Target, a bacterial ferrous iron transporter FeoA-like domain-containing protein: MDLSKVKVGKTVIIKKINLKGTLKRKFMDMGILEGEMVTLEKIAPMGDPLEVTIKNYKLSLRKNEASLIEVEEVQ

Starting binder, a nanobody (VHH): QVQLQESGGGLVQPGGSLRLSCAASGFTSSIEFMYWVRQAPGEGREWVSVIRLSNGRTYYADSVKGRFTIARDNVKNTLYLLMDSLKSDDTAVYYCAAYEYDPRRRTAASHWGQGTQVTVSS

Co-folded model of the target and the binder:
């Protein structure tokens, strides 16, 4: 499953990051790798963007960006 | 401030067993998960096992189910990974991790140890 399909309030583990370009570089610079946990905080009314907490950051991701992050539920 | 220190890694033959330990200090009630992640040479990180501290539920990756056991000593604030029936594919650096989440503040923090090497070779 991917991060765009996670329900608000759920915490998941990153399995694979298929991001490219600037956002991939940003994740690498922030130290966000496979095995990090992510909590989905909010989804805007139109389903885009998604607000997540990951490591010690809050990030806003577009739905198409979140869909490139494979995750697994620990529940 | 949460600090994690792994120990117990080493060289073992296929079919052998090891117990990894992760001593946690600075532990707070907002730590929601503690878990193990491994990284084999030339590969990405792979989660191994998770324990949710609020209810004690445990989770295992398919690659280790039935062979590995995660356990926590609440008194010592120590996380364990009991590894049985070890295979060469289990050779990796094993990291202890903790995920802190405060639902009131909606803030998170990720904590990682330095890793301990496990080598399974004949």
């Amino acid at each position: 499953m991917d991060l765009s399909k996670v329900k608000v309030g759920k915490t998941v583990i990153i399995k694979k990051i298929n991001l490219k370009g600037t956002l991939k570089r940003k994740f690498m610079d922030m130290g966000i790798l496979e095995g990090e946990m992510v909590t989905l905080e909010k989804i805007a009314p139109m389903g885009d963007p998604l607000e997540v907490t990951i490591k010690n950051y809050k990030l806003s991701l577009r739905k198409n960006e979140a869909s490139l992050i494979e995750v697994e539920e620990v529940q | 401030q949460v600090q994690l220190q792994e120990s117990g890694g080493g060289l073992v033959q296929p079919g052998g067993s090891l117990r990894l330990s992760c001593a946690a200090s600075g532990f707070t009630s907002s730590i929601e998960f503690m878990y193990w992640v491994r990284q084999a040479p030339g590969e990405g990180r792979e989660w191994v096992s998770v324990i949710r501290l609020s209810n004690g539920r445990t989770y295992y990756a398919d690659s280790v189910k039935g062979r590995f056991t995660i356990a926590r000593d609440n008194v010592k604030n120590t996380l364990y990974l009991l590894m049985d029936s070890l295979k060469s594919d289990d050779t990796a650096v094993y990291y202890c991790a903790a995920y802190e989440y405060d639902p009131r503040r909606r803030t998170a923090a990720s904590h990682w140890g330095q890793g301990t090497q496990v080598t399974v070779s004949s």

The site lies mostly on the target's strands. It combines nonpolar Ile13, Met37 and Val74 with Thr11, Thr39 and acidic Glu36, Glu41 and Glu72, and extends to the Lys55–Asn56 loop and the last residue, Gln75. The starting nanobody meets it with all three CDRs and with framework residues Arg45, Trp47 and Trp112. Numbering is sequential along each chain and follows no antibody scheme. All structures and binding outcomes here come from computation, not measurement.

Trial 1 changes the binder's Phe33 to Tyr, Arg57 to Ile and Arg106 to Gly, and is predicted to be strongly deleterious. In the starting design, Phe33 in CDR1 rests on target Thr11, Met37 and Val74, while Arg57 in CDR2 grazes target Gln75. Arg106 in CDR3 contacts target Glu41 and Lys58. The variant cannot be placed reliably, so its contacts offer no explanation.

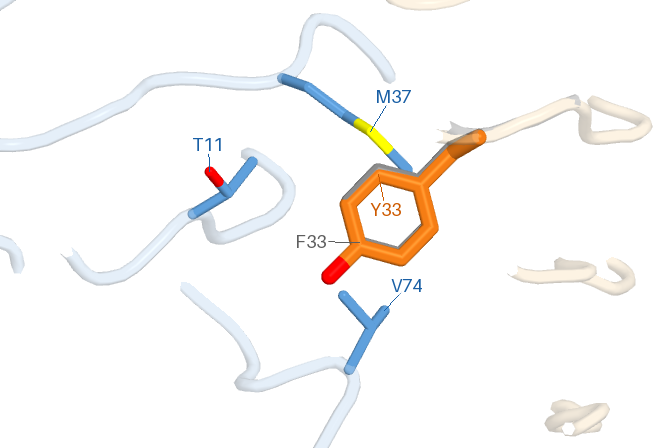
Phe33 to Tyr overlaid on the earlier pose, with the old side chain gray, the new one orange and target Thr11, Met37 and Val74 blue. Only one of the repeated predictions is pictured each time, with dashes for its possible hydrogen bonds; the text counts only contacts that most of the models share.

Trial 2 changes Glu32 to Gln and Arg106 to His. The pair is predicted to improve binding and becomes the running best. Position 32 in CDR1 loses only a faint contact with target Thr11. Arg106 lay against target Glu41 but near the like charge of target Lys42, whereas His106 keeps that packing and hydrogen bonds to the glutamate. Binder Arg52 also gains a bond to the backbone of target Gln75. A largely uncharged hydrogen-bonding group may suit this patch of mixed charge, although neither change is tested alone.

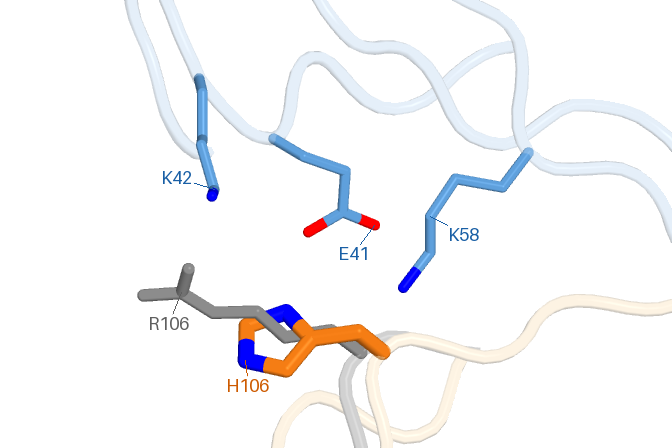
Arg106 to His, with target Glu41, Lys42 and Lys58.

Trial 3 changes Tyr35 to Leu, Arg52 to Met and Tyr99 to Leu, with a large negative predicted effect. Both tyrosines lay on target Met37, with Tyr35 hydrogen bonding to the target's Gly35 backbone and Tyr99 to its Thr39. Arg52 bonded to the backbone of target Val74 and Gln75. No dependable pose emerges, plausibly because none of the new side chains can donate a hydrogen bond.

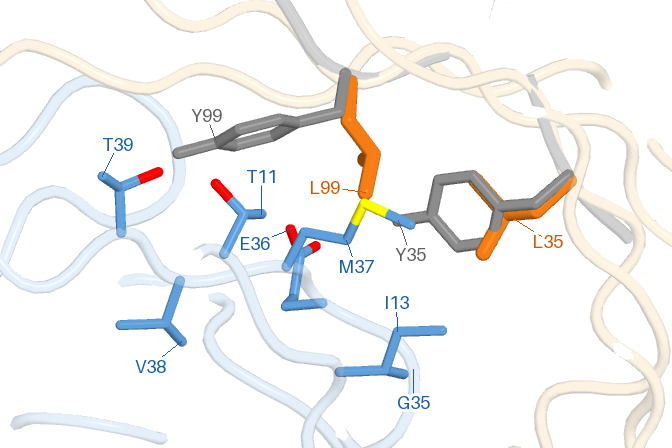
Tyr99 to Leu and Tyr35 to Leu overlaid on the earlier pose, near target Thr11, Gly35, Met37 and Thr39.

Trial 4 changes Phe33 to Tyr and Ala109 to Tyr, and is predicted to impair binding. Tyr33 keeps the same partners as the phenylalanine. In CDR3, position 109 trades a backbone hydrogen bond with target Lys55 for packing on Lys55 and Asn56, and binder Ala108 takes over the backbone pairing. Binder Tyr101 stops packing on target Glu41 and His106 loses hold of it, which suggests that fitting the large ring disturbs the rest of CDR3.

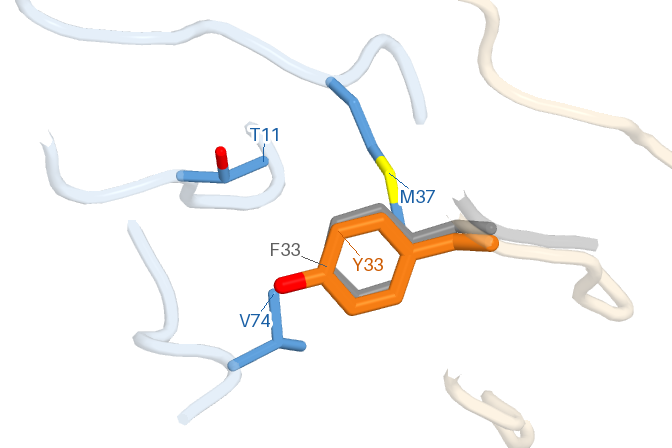
Phe33 to Tyr, with target Thr11, Met37 and Val74.

Trial 5 changes Tyr99 to Gly and Ala109 to Ile. The predicted effect is strongly negative, and the variant has no trustworthy placement. Glycine removes the ring that covered target Thr11 and Met37, along with the hydroxyl that bonded to Thr39. Isoleucine adds a branched side chain where the binder's backbone paired with target Lys55. Either could be responsible.

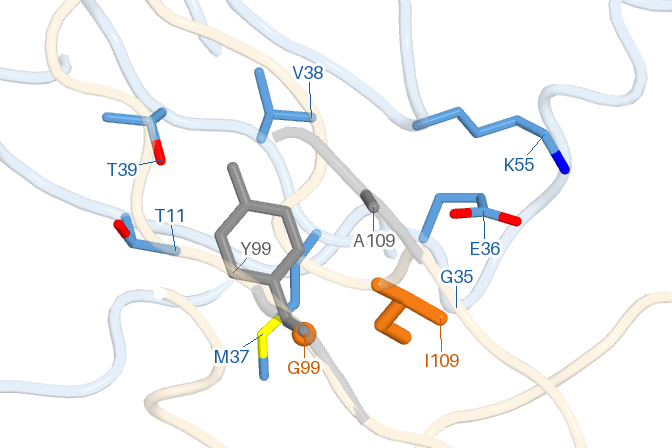
Tyr99 to Gly and Ala109 to Ile overlaid on the earlier pose, near target Thr11, Met37, Thr39 and Lys55.

Trial 6 changes Phe33 to Leu, Tyr59 to Arg and Ser110 to Phe, and is predicted to impair binding severely. The binder gives up one ring on target Thr11, Met37 and Val74 and another on Val74 and Gln75. A bulky ring also replaces the serine that hydrogen bonded to target Glu36. With the new pose uncertain, these costs cannot be separated.

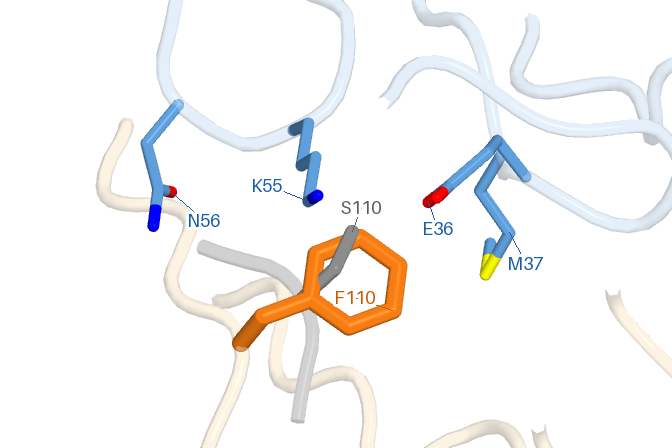
Ser110 to Phe, with target Glu36, Met37, Lys55 and Asn56.

Trial 7 changes Tyr35 to Thr, His106 to Asn and Thr107 to Gln, a set predicted to be highly deleterious. Thr107 only brushed target Thr53, but Tyr35 held the target's Gly35 and Met37, and His106 its Glu41. Threonine is probably too short to stand in for the tyrosine, though there is no reliable model of the complex to confirm it.

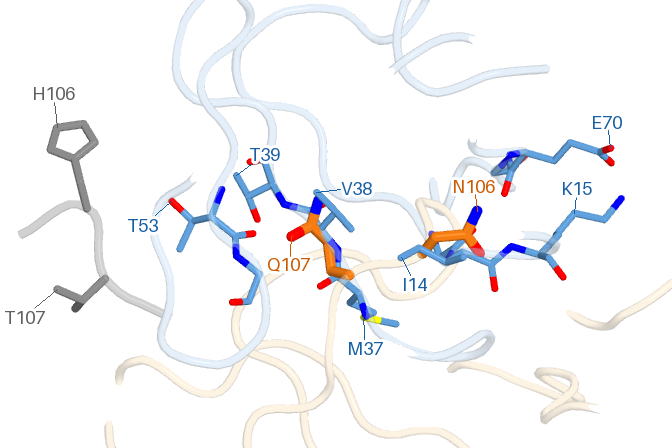
His106 to Asn and Thr107 to Gln overlaid on the earlier pose, with target residues including Met37, Thr39, Thr53 and Ile54.

Trial 8 changes Arg52 to Val and Ala109 to Trp, and the predicted effect is large and negative. Valine cannot reproduce the arginine's hydrogen bonds to the backbone of target Val74 and Gln75, and hardly reaches the latter. Trp109 leans on target Asn56 instead of pairing with Lys55, and binder Tyr101 again loses its packing on target Glu41. New hydrogen bonds from binder Tyr59 and Ala108 apparently do not compensate.

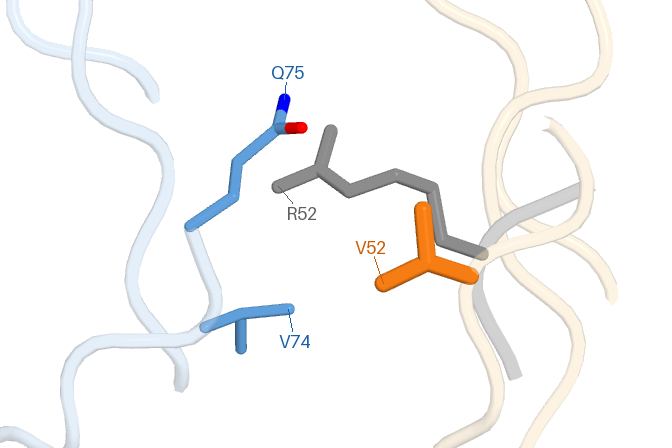
Arg52 to Val, with target Val74 and Gln75.

Trial 9 changes Asp102 to Asn and Ala108 to Gly. This is predicted to be beneficial, and both are carried forward. Ala108 rested on target Thr53, whereas Gly108 hydrogen bonds through its backbone to target Lys55 and Asn56. Binder Ala109 shifts from bonding to packing on that lysine, and Ser110 lets go of target Glu36 and Lys55. Glycine's flexibility may let CDR3 fit the target loop more closely. Position 102 has no steady contact before or after, but losing a negative charge could also help against a glutamate-rich site.

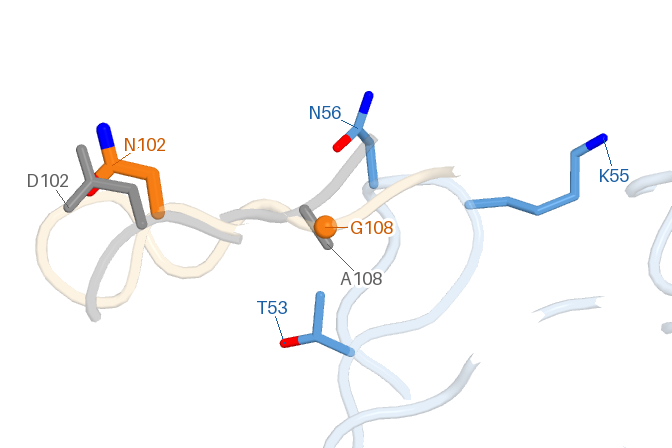
Ala108 to Gly and Asp102 to Asn, with target Thr53, Lys55 and Asn56.

Trial 10 changes Phe33 to Tyr and Tyr59 to Ala, and is predicted to be neutral, so the running best stands. Tyr33 retains the packing on target Thr11, Met37 and Val74. Ala59 gives up nearly all of the tyrosine's contact with target Val74 and Gln75. Meanwhile binder Arg57 settles against target Gln75, perhaps offsetting that loss, and binder Val50 moves from target Met37 to Ile13.

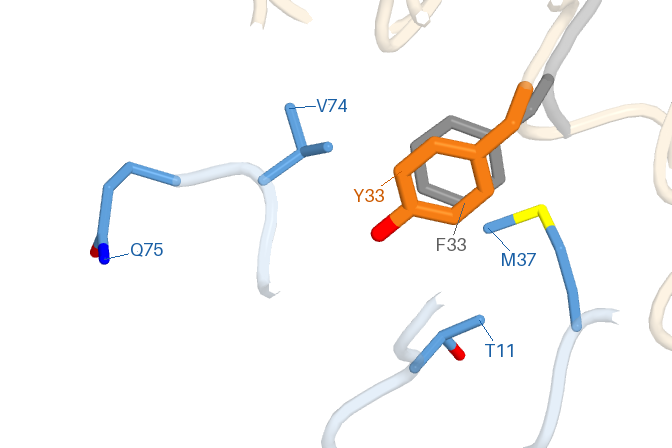
Phe33 to Tyr, with target Thr11, Met37, Val74 and Gln75.

Trial 11 changes Phe33 to Tyr, Arg57 to Asn and Tyr59 to Ala. The predicted effect is positive, and all three enter the running best. Tyr33 covers target Thr11 and Met37 but no longer Val74, and Ala59 makes only marginal contact. Asn57 sits against target Gln75, which the arginine only grazed in the previous running best, and binder Asn55 gains a hydrogen bond to that glutamine's backbone. Only Asn57 distinguishes this variant from trial 10, so it accounts for the gain in this background, possibly by letting CDR2 approach more closely.

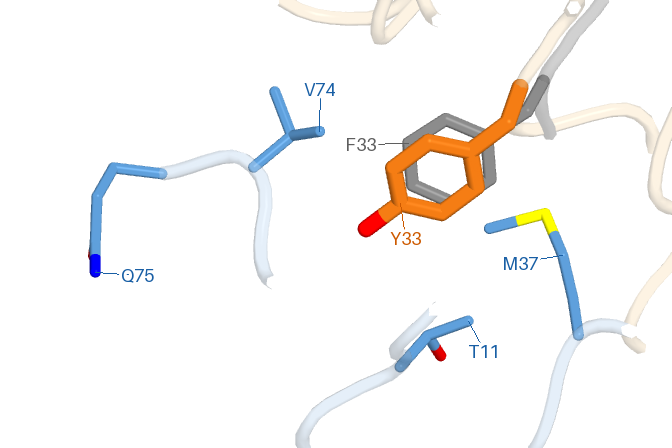
Phe33 to Tyr, shown with target Thr11, Met37, Val74 and Gln75.

Trial 12 changes the binder's Arg52 to Gln and Asn55 to Ser, and is predicted to impair binding greatly. Both lose their hydrogen bonds to the end of the target chain. Gln52 just brushes target Val74, and Ser55 has no lasting contact. Since the replacements are polar but shorter, reach seems to matter here as well as polarity.

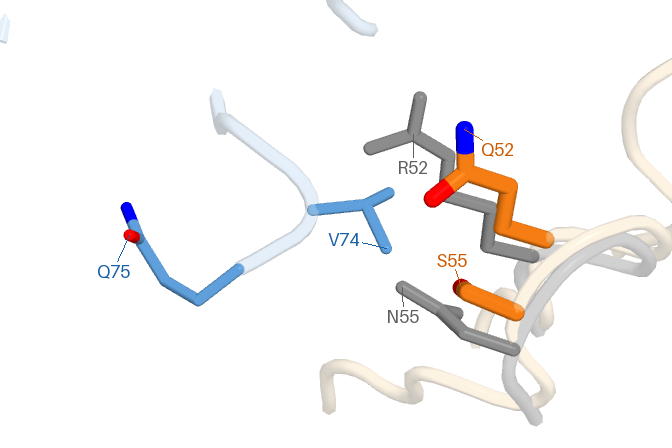
Arg52 to Gln and Asn55 to Ser, with target Val74 and Gln75.

Trial 13 changes Asn57 to Arg, Asn102 to Asp and His106 to Arg, restoring three starting residues, and is predicted to be strongly deleterious. Arg57 still lies on target Gln75, Asp102 has no steady partner, and Arg106 forms a salt bridge with target Glu41. However, binder Arg52 loses its bonds to target Val74 and Gln75, and Gly108 its backbone pairing with target Asn56. Those indirect losses appear to outweigh the salt bridge.

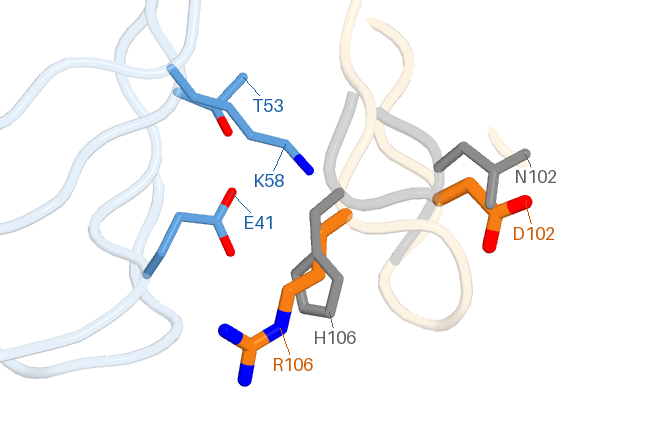
His106 to Arg and Asn102 to Asp, with target Glu41, Thr53 and Lys58.

Trial 14 changes Asn55 to Gln and Tyr101 to Phe, with a strongly negative predicted effect. Tyr101 lay across target Thr39, Glu41 and Thr53, and phenylalanine lacks the hydroxyl to keep its hydrogen bond with Glu41. Glutamine lengthens the side chain that bonded to the backbone of target Gln75. These modest changes leave no convincing pose, suggesting that at least one of the polar contacts is important.

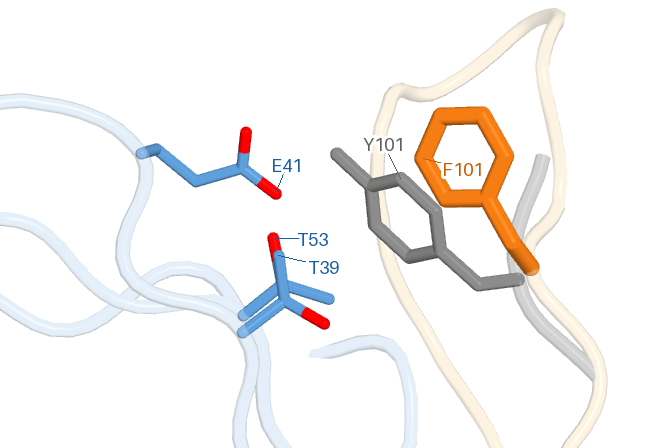
Tyr101 to Phe overlaid on the earlier pose, near target Thr39, Glu41 and Thr53.

Trial 15 changes Tyr35 to Phe, Val50 to Tyr and Arg52 to Ile, and is predicted to impair binding severely. It removes the groups that bonded to the target backbone at Gly35, Val74 and Gln75. It also puts a large ring where valine fitted against target Ile13 and Val74. Both lost bonds and crowding are plausible causes, but the pose is too uncertain to tell.

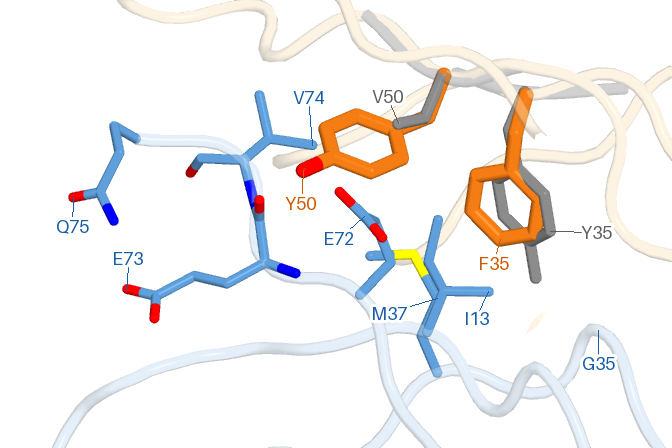
Val50 to Tyr and Tyr35 to Phe overlaid on the earlier pose, near target Ile13, Gly35, Met37 and Val74.

Trial 16 changes Thr107 to Arg and Ser110 to Asn, a pair predicted to be highly deleterious. Position 107 stays on the fringe of target Thr53. Asn110 gains hydrogen bonds to target Glu36 and the Met37 backbone, where serine made little contact. Yet binder Gly108 loses its bonds to target Asn56, and Ala109 comes off target Lys55. The fit to that loop seems worth more than the added bonds.

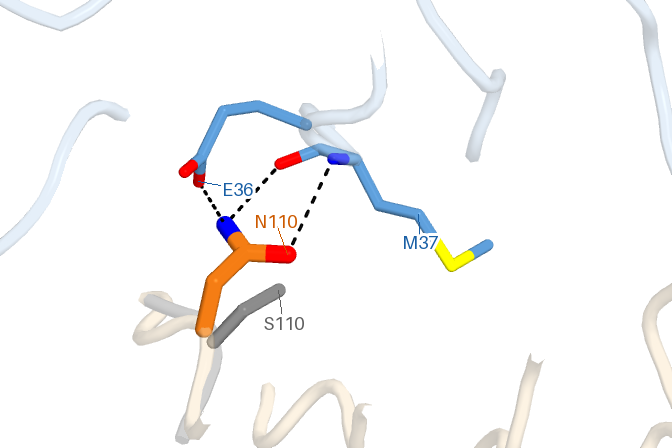
Ser110 to Asn, with target Glu36 and Met37.

Trial 17 changes Tyr33 to Asp and Arg52 to Asn, and the predicted effect is large and negative. Aspartate puts a charge where a ring covered target Thr11 and Met37, and asparagine probably falls short of the target backbone at Val74 and Gln75. The variant has no dependable pose against which to check either idea.

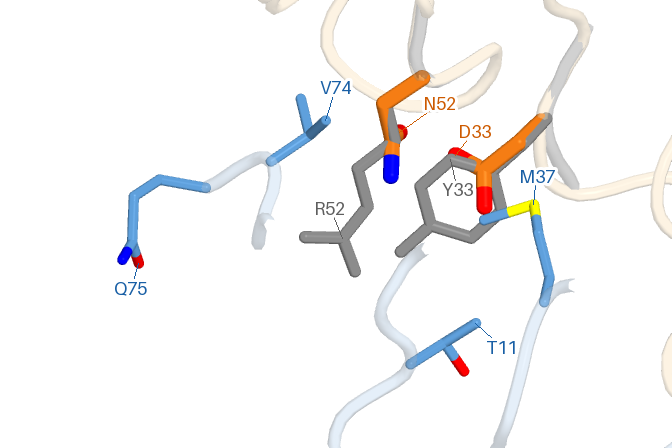
Tyr33 to Asp and Arg52 to Asn overlaid on the earlier pose, near target Thr11, Met37, Val74 and Gln75.

The overall best is the design from trial 11: QVQLQESGGGLVQPGGSLRLSCAASGFTSSIQYMYWVRQAPGEGREWVSVIRLSNGNTAYADSVKGRFTIARDNVKNTLYLLMDSLKSDDTAVYYCAAYEYNPRRHTGASHWGQGTQVTVSS

It differs from the start by Gln32, Tyr33, Asn57, Ala59, Asn102, His106 and Gly108. It is predicted to bind far better, and its interface is modelled with confidence.

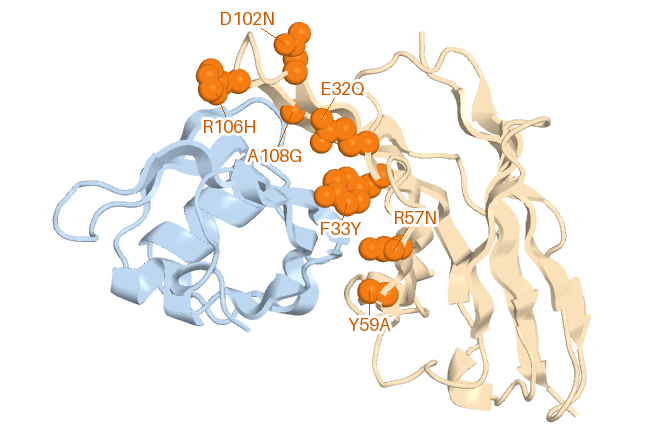
The whole final complex, with the target pale blue, the binder pale orange and side chains that differ from the start as orange spheres.

Against this target, the predictions favor an aromatic core flanked by hydrogen bonds to exposed backbone. On the binder, that means Phe or Tyr at 33 and tyrosines at 35 and 99 around target Met37, with Trp47 and a compact Val50 beside target Ile13. Tyr101 and His106 supply hydrogen bonds to target Glu41. In CDR2, the long Arg52 and the amide of Asn55 hold the backbone at the target's end, helped by Asn57. In CDR3, small Gly108 and Ala109 fit the target's Lys55–Asn56 loop.

The predictions disfavor shortening Arg52, stripping rings or hydroxyls from Tyr35, Tyr99 and Tyr101, placing a charge at 33, and adding bulk at 50, 109 or 110. Most of these preferences are inferred from changes made together. A new salt bridge or hydrogen bond is not expected to help if it costs the binder its hold on the target backbone at Asn56 or at Val74 and Gln75.